Reading a nanobody interface with a GYD domain-containing protein

The target is a GYD domain-containing protein from an unclassified Tardiphaga bacterium, and the sequence used may be just one domain of it. The site is a largely helical surface with a little neighbouring strand, mixing hydrophobic and charged side chains.

Target sequence: MLPAFNEQLAIQAKLNMLLGAEAYDALFLGFECGVIFEDVVHVYVPSADAAIAISIAYPKQVAQAVAGVMKLPISDVHVLPRNYSDV

Starting nanobody: QVQLVESGGGLVQAGGSLRLSCAASGSIGSIGVAGWYRQAPGKQRDFLAVILTDGRADYADSVKGRFTISRDNAKNTAYLQMNSLKVEDTAVYYCAASLSGSLFHIYWGQGTQVTVSS

In silico complex, binder last:
Amino acid sequence: MLPAFNEQLAIQAKLNMLLGAEAYDALFLGFECGVIFEDVVHVYVPSADAAIAISIAYPKQVAQAVAGVMKLPISDVHVLPRNYSDV
Amino acid sequence: QVQLVESGGGLVQAGGSLRLSCAASGSIGSIGVAGWYRQAPGKQRDFLAVILTDGRADYADSVKGRFTISRDNAKNTAYLQMNSLKVEDTAVYYCAASLSGSLFHIYWGQGTQVTVSS
Repeated sequence: MLPAFNEQLAIQAKLNMLLGAEAYDALFLGFECGVIFEDVVHVYVPSADAAIAISIAYPKQVAQAVAGVMKLPISDVHVLPRNYSDV
Repeated sequence: QVQLVESGGGLVQAGGSLRLSCAASGSIGSIGVAGWYRQAPGKQRDFLAVILTDGRADYADSVKGRFTISRDNAKNTAYLQMNSLKVEDTAVYYCAASLSGSLFHIYWGQGTQVTVSS
């Protein structure tokens, strides 16, 4: 399952509401929700530091925002940097 | 083998202060993004603070203004300064961090007990 454009905007808006503008602007600028498979969502941000920080700080809020907009259960969140395909 | 080791926990009276430290053992790399969580018995794990490699920090609302996260790159250590402690701050405190050279792996410490008495 891949969110449509207006679902992407709704997820971003819900994250902004859950976290507040300061936290959202610090870590979530450029956020994009990727595929949802077997209750796991992959989400992307441009910065590796931000991806790690979100994984530490806000995995529950990401799960809550995605689950609420997509009407799907989310049990795990993988936060990845955009354009970082190698390990 | 890399481990994060927390220190600085203990017993403190309400209104008091503690500084927690988080250091990487094994010398495998520099601490990158670092953060602190806590968990009290029977409660969910709470996020407290995170600091990025450029020094930007963010805090949970429940501790904003009382807790300060910082880093000392020369000592490869992250800190959590906790002021104006309350009984509700009683928990095991965990640090988490990435290390340079270990892409997207987050290391966790074993935790340190903080007990705030009234």

The binder is a 118-residue nanobody with three variable loops, CDR1 to CDR3, on a supporting framework. Residues are numbered sequentially along each chain, not by an antibody scheme. All structures and outcomes here are computed predictions, and none has been checked by experiment. Each design mutates the running best and is compared with it. At first that is the starting nanobody, which the model cannot place reliably on the target.

1. Q: What happens on changing the binder's phenylalanine 104 to isoleucine, in CDR3? A: The mutation is predicted to be harmless, but no help. An aromatic ring gives way to a smaller, branched hydrophobic group. Neither version settles on the target, so there are no contacts to compare, and the starting nanobody stays.

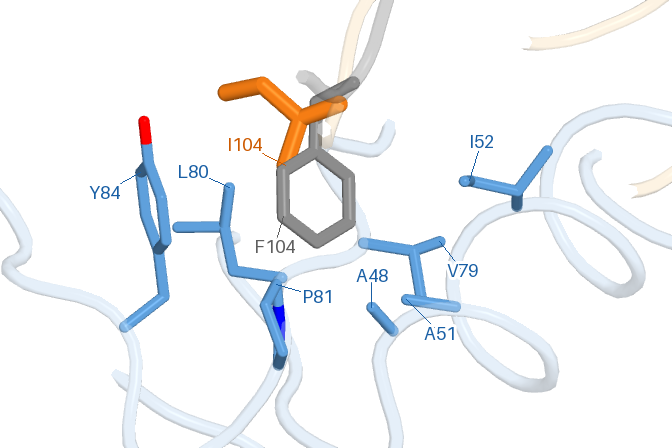
Phenylalanine 104 to isoleucine near target Ile52, Pro81 and Tyr84, with the old side chain gray, the new one orange and target residues blue, as in all close-ups. Dashes in these pictures mark polar contacts in a single prediction; a bond that most other predictions lack is treated as absent in the text.

2. Q: What about valine 33 to isoleucine in CDR1, with leucine 103 to proline in CDR3? A: This design is less likely to bind, by the model, and is dropped. Isoleucine adds bulk and proline restricts the backbone, but with the binding position uncertain before and after, contacts cannot explain the decline.

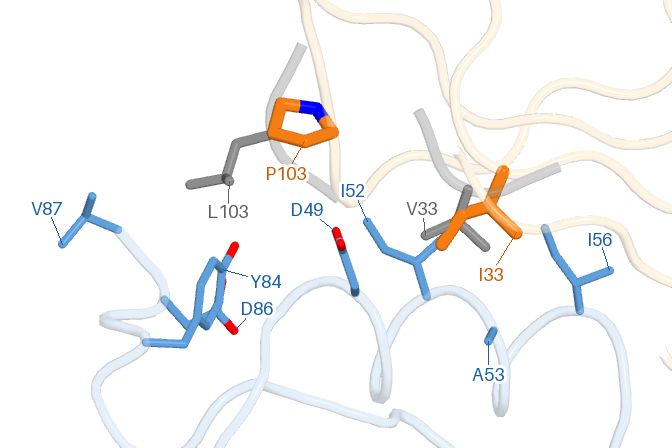
Valine 33 to isoleucine and leucine 103 to proline, with target Asp49, Ile52, Ala53 and Tyr84.

3. Q: Does changing tyrosine 59 to phenylalanine, in CDR2, matter? A: The modelled interaction is about the same. The ring loses only its hydroxyl group, and the binder still has no dependable placement. The starting nanobody remains the running best.

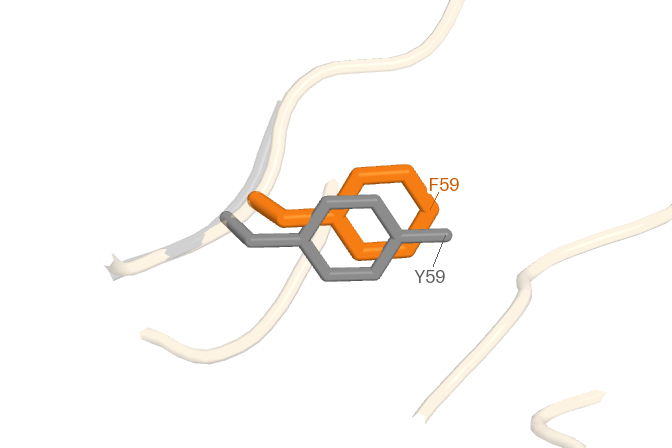
Tyrosine 59 to phenylalanine, with no target residue near enough to draw.

4. Q: How does the binder respond to aspartate 54 to asparagine in CDR2, plus serine 102 to tyrosine in CDR3? A: The modelled interaction gets much stronger, and both mutations are carried forward. The binder now takes a defined position, yet neither new residue touches the target consistently, so contacts do not explain the gain. Removing a charge or adding a ring may influence the loops indirectly, and the two effects cannot be separated.

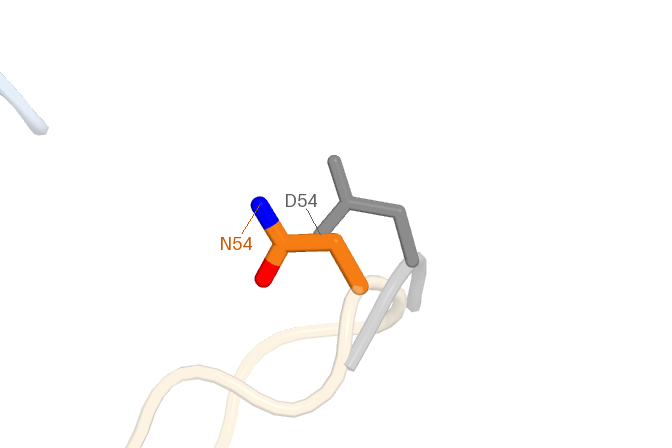
Aspartate 54 to asparagine, with no target residue within drawing range.

5. Q: What follows from valine 50 to histidine in CDR2 and leucine 103 to phenylalanine in CDR3? A: The pair is predicted to be very harmful and is discarded. In the running best, binder Val50 rests against target Ala53 and Ile56, and binder Leu103 against target Tyr84. After the change, the model can no longer place the binder with confidence. A larger, polar histidine may fit poorly on that hydrophobic helix face, though Phe103 could also contribute.

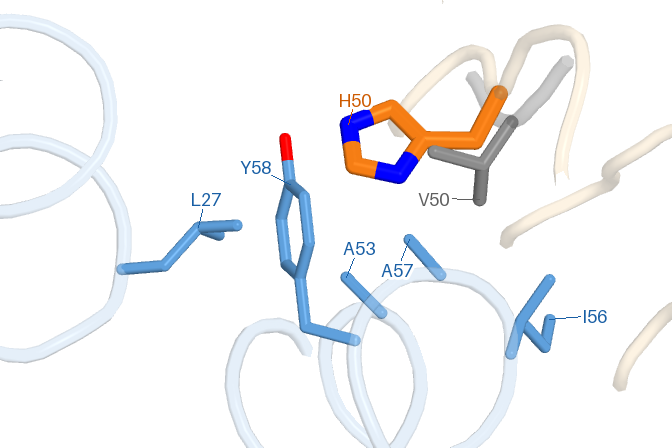
Valine 50 to histidine, beside target Leu27, Ala53, Ile56 and Tyr58.

6. Q: What is the effect of glycine 55 to aspartate, in CDR2? A: It is predicted to be harmless, with no clear gain, and is not kept. Neither residue holds a contact with the target. Elsewhere, binder Arg45 gains a backbone hydrogen bond with target Lys60, and binder Ala96 meets target Ile56, while binder Tyr37 loses its hydrogen bond and packing with that same isoleucine. These shifts may roughly cancel.

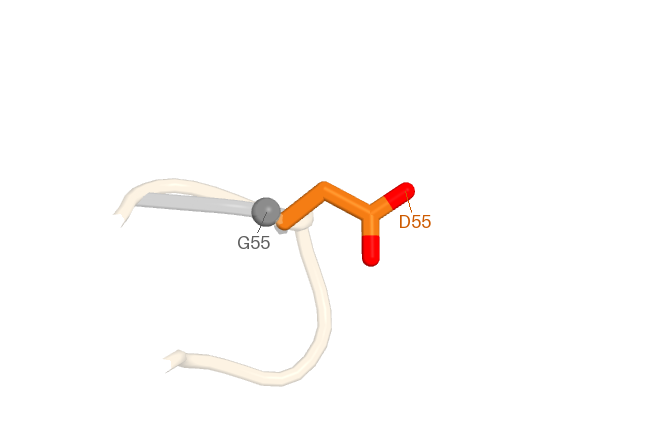
Glycine 55 to aspartate, with no target residue close enough to show.

7. Q: Where do valine 50 to arginine and phenylalanine 104 to methionine lead? A: The design is far less likely to bind, by the model, and is set aside. Binder Val50 had covered target Ala53 and Ile56, while binder Phe104 lay against target Ala51, Ile52, Val79, Leu80 and Pro81. Now no reliable arrangement emerges. As with histidine, a big polar group at position 50 is a plausible culprit, although again it is not tested alone.

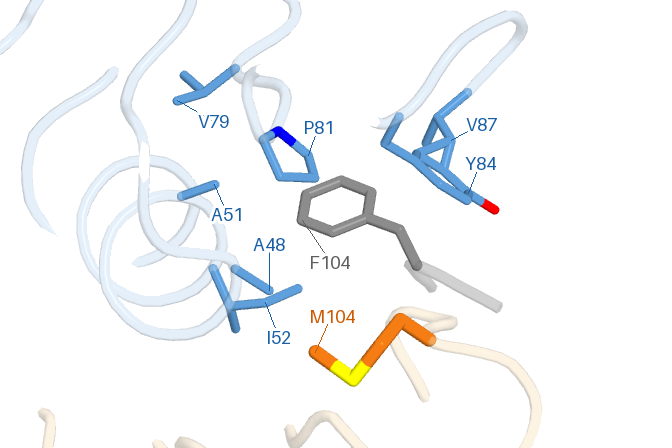
Phenylalanine 104 to methionine, overlaid on the earlier design's pose near target Ala51, Ile52, Val79 and Pro81.

8. Q: How about aspartate 58 to methionine in CDR2, with alanine 96 to histidine and phenylalanine 104 to methionine in CDR3? A: The modelled interaction gets weaker, so the running best stands. Binder position 58 trades a hydrogen bond with target Tyr58 for contact with target Leu27. His96, like the alanine, only grazes target Ile56. Met104 keeps target Ala51, Ile52 and Pro81 and reaches Tyr84, but leaves Val79 and Leu80, and binder Leu52 slips off target Ala53. The lost packing may matter, but no single mutation can be blamed.

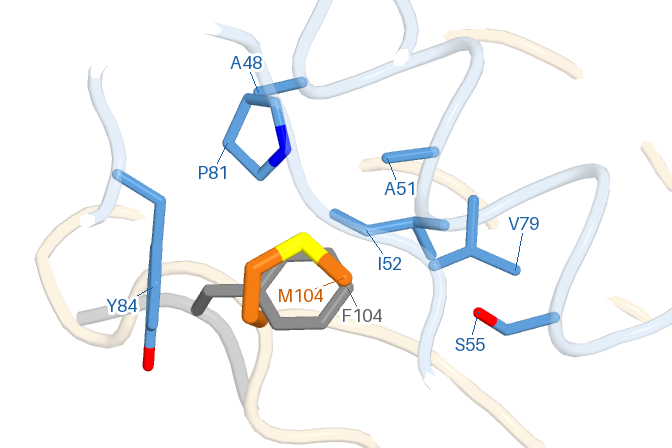
Phenylalanine 104 to methionine, among target Ala51, Ile52, Pro81 and Tyr84.

9. Q: What comes of leucine 52 to arginine and arginine 56 to isoleucine in CDR2, with isoleucine 106 to tryptophan in CDR3? A: Together they are predicted to be severely harmful, and none is retained. Binder Leu52 had nestled against target Leu27 and Ala53, binder Arg56 against target Ala26, and binder Ile106 against target Ile52. The variant has no trustworthy docking position. Putting a charge or a bulky ring into these hydrophobic contacts could disrupt them, as could shortening residue 56.

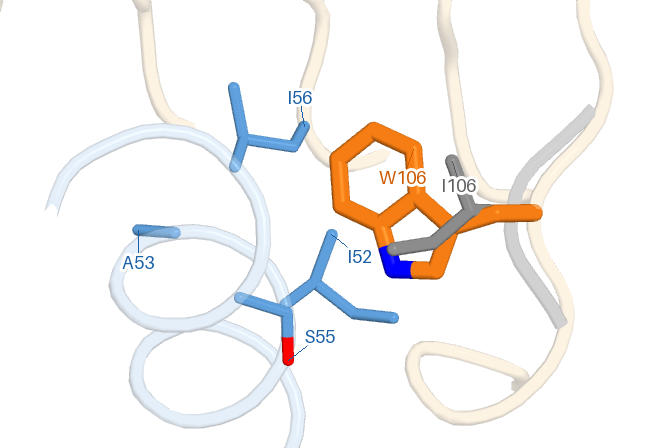
Isoleucine 106 to tryptophan, superimposed on the earlier design's pose by target Ile52, Ser55 and Ile56.

10. Q: What if CDR3 takes leucine 103 to proline and phenylalanine 104 to tyrosine? A: Binding is less likely, by the model, and the pair is dropped. Binder Pro103 gives up the leucine's contact with target Tyr84 and just brushes target Ala48 and Ile52. Binder Tyr104 touches target Pro81 and Tyr84 but loses Ala51, Ile52, Val79 and Leu80. Its hydroxyl may be unwelcome in that nonpolar patch, or the proline may redirect the ring.

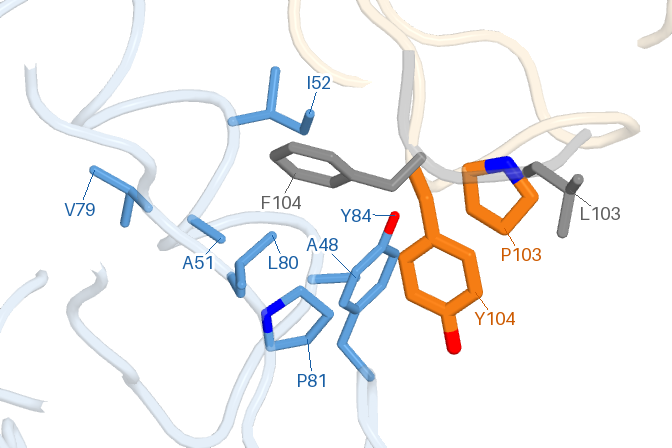
Phenylalanine 104 to tyrosine and leucine 103 to proline, with target Ile52, Val79, Pro81 and Tyr84.

11. Q: What does combining aspartate 58 to valine, leucine 103 to proline and phenylalanine 104 to isoleucine do? A: The combination is predicted to be helpful and becomes the running best. Binder Val58 replaces the hydrogen bond to target Tyr58 with packing against target Ala23, Leu27 and Tyr58, a natural setting for a compact hydrophobic group. CDR3 loosens: Pro103 only skims target Ile52, and Ile104 has no persistent partner. Elsewhere, binder Phe47 gains contact with target Tyr58, binder Thr53 makes a backbone hydrogen bond with target Asp49, and binder Lys64 forms a salt bridge with target Glu22. Binder Phe47 and Val50 leave target Ile56, and binder Leu52 leaves target Ala53. The binder seems to reseat itself, with the credit belonging to the set.

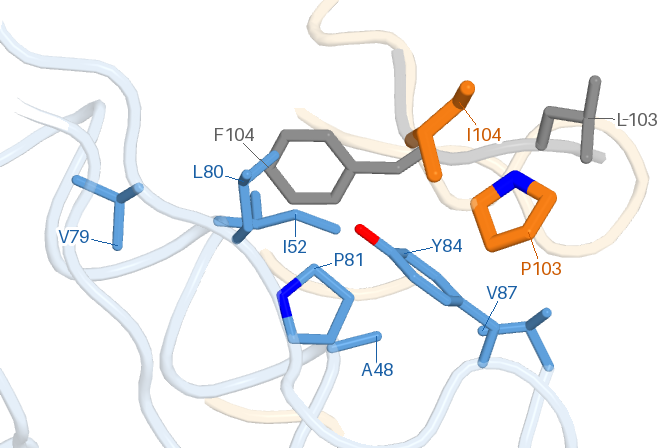
Phenylalanine 104 to isoleucine and leucine 103 to proline, near target Ala48, Ile52, Pro81 and Tyr84.

12. Q: What does glycine 55 to aspartate do in this background? A: The modelled interaction gets stronger, and the mutation is carried forward. Asp55 still makes no lasting target contact, but binder Arg45 now hydrogen-bonds to the backbone of target Ile56, and binder Trp108 leans on that residue. Replacing a flexible glycine may adjust how the binder sits. Since the same mutation is neutral in design 6, its value appears to depend on the surrounding sequence.

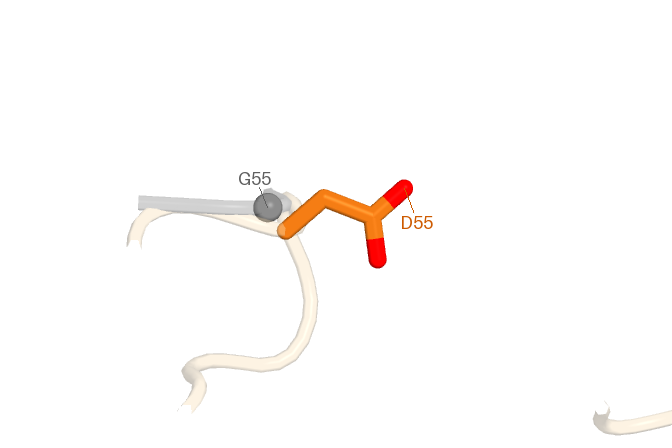
Glycine 55 to aspartate, shown without target residues because none lies close enough.

13. Q: What happens with valine 58 to aspartate and isoleucine 104 to phenylalanine, restoring both original residues? A: The design is much less likely to bind, by the model, so Val58 and Ile104 stay. Binder Asp58 regains its hydrogen bond with target Tyr58 but loses the valine's contact with target Ala23 and Leu27. Binder Ile104, which in the running best lies on target Ile52 and Pro81, becomes a ring touching Ala48, Pro81 and Tyr84. Binder Leu52 shifts from target Asp49 to Ala53, binder Arg45 loses its hydrogen bond, and binder Phe47 leaves target Tyr58. The reversal suggests that Pro103 and Asp55 cannot sustain the gain without at least one of the two replaced residues.

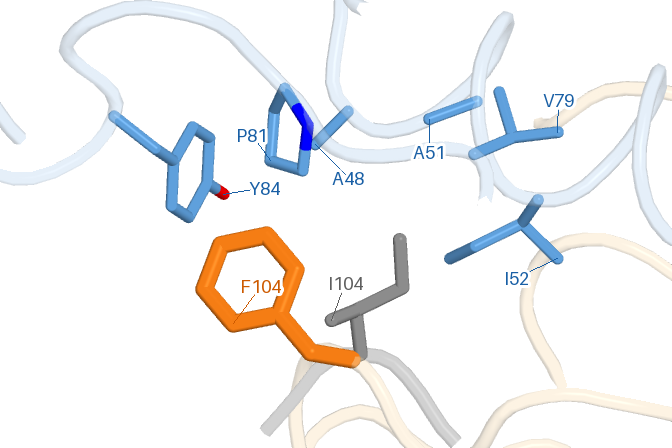
Isoleucine 104 to phenylalanine, with target Ala48, Ile52, Pro81 and Tyr84.

14. Q: How does the design fare with valine 33 to asparagine and arginine 56 to phenylalanine? A: The modelled interaction gets far weaker, and neither is kept. Binder Val33 had fitted against target Asp49, Ile52 and Ala53, and binder Arg56 against target Ala26. With both replaced, the binder's placement becomes uncertain. A polar amide may suit Val33's mostly hydrophobic seat poorly, and a rigid ring may not substitute for arginine's flexible chain.

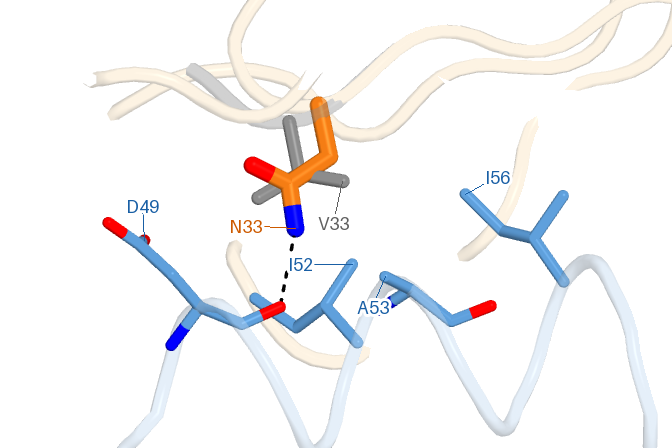
Valine 33 to asparagine, facing target Asp49, Ile52, Ala53 and Ile56.

15. Q: And arginine 56 to serine with isoleucine 106 to threonine? A: These are predicted to be harmful, leaving the running best unchanged. Binder Ser56 no longer reaches target Ala26. Binder Thr106 keeps target Ile56 but loses the isoleucine's contacts with target Ile52 and Ser55. Both replacements are smaller and carry a hydroxyl, so reduced hydrophobic coverage is a likely explanation.

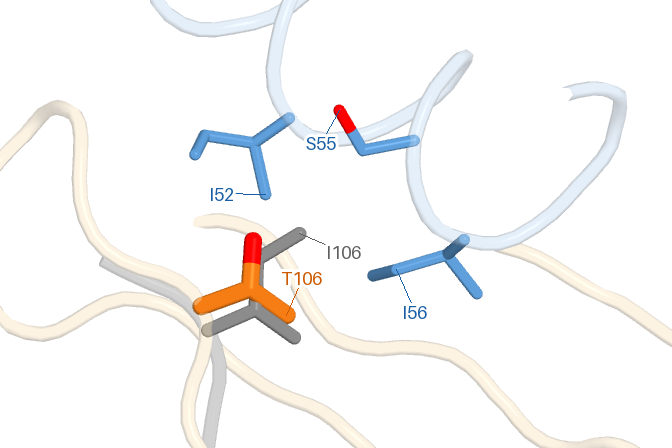
Isoleucine 106 to threonine, alongside target Ile52, Ser55 and Ile56.

16. Q: What results from histidine 105 to tyrosine, in CDR3? A: The mutation is predicted to be harmless and brings no clear benefit, so it is not adopted. Neither ring engages the target steadily, which fits the lack of change.

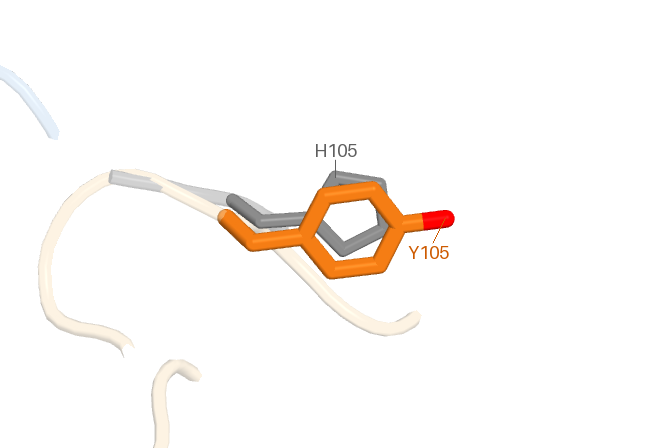
Histidine 105 to tyrosine, with no target residue nearby to draw.

The overall best is design 12, which carries Asn54, Asp55, Val58, Tyr102, Pro103 and Ile104. By the model, it is far more likely to bind than the start, and its interface is predicted with confidence.

Final nanobody: QVQLVESGGGLVQAGGSLRLSCAASGSIGSIGVAGWYRQAPGKQRDFLAVILTNDRAVYADSVKGRFTISRDNAKNTAYLQMNSLKVEDTAVYYCAASLSGYPIHIYWGQGTQVTVSS

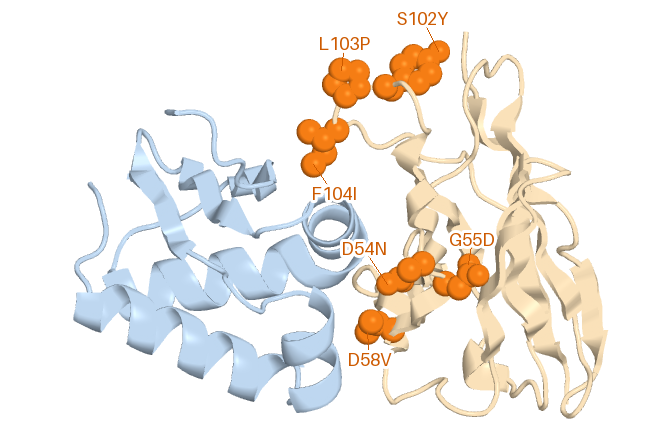
The whole final complex, with the target pale blue, the binder pale orange and side chains that differ from the start as orange spheres.

What this target wants, according to the predictions, is close hydrophobic coverage of the helix face bearing its Ile52, Ala53 and Ile56. Binder Val33, Val50, Ala96, Ser98, Ile106 and Trp108 cover that face, with Ile104 bridging target Ile52 and Pro81. Beside it, binder Leu52 and Val58 share target Leu27, Val58 also meets target Ala23, and binder Phe47 lies on target Ala57 and Tyr58. The predictions favor modest aliphatic side chains at binder positions 33, 50, 52, 58, 104 and 106, and arginine at 56 against target Ala26. Polar anchors complete the interface: binder Thr53 with target Asp49, binder Lys64 with target Glu22, and binder Arg45 with the backbone of target Ile56.

The predictions disfavor polar or oversized replacements at binder positions 33, 50, 52 and 106, and a return to Asp58 with Phe104, though all these warnings come from combined mutations. They also favor keeping Asp55 and the Asn54 and Tyr102 pair, which help in the model without steady target contacts of their own.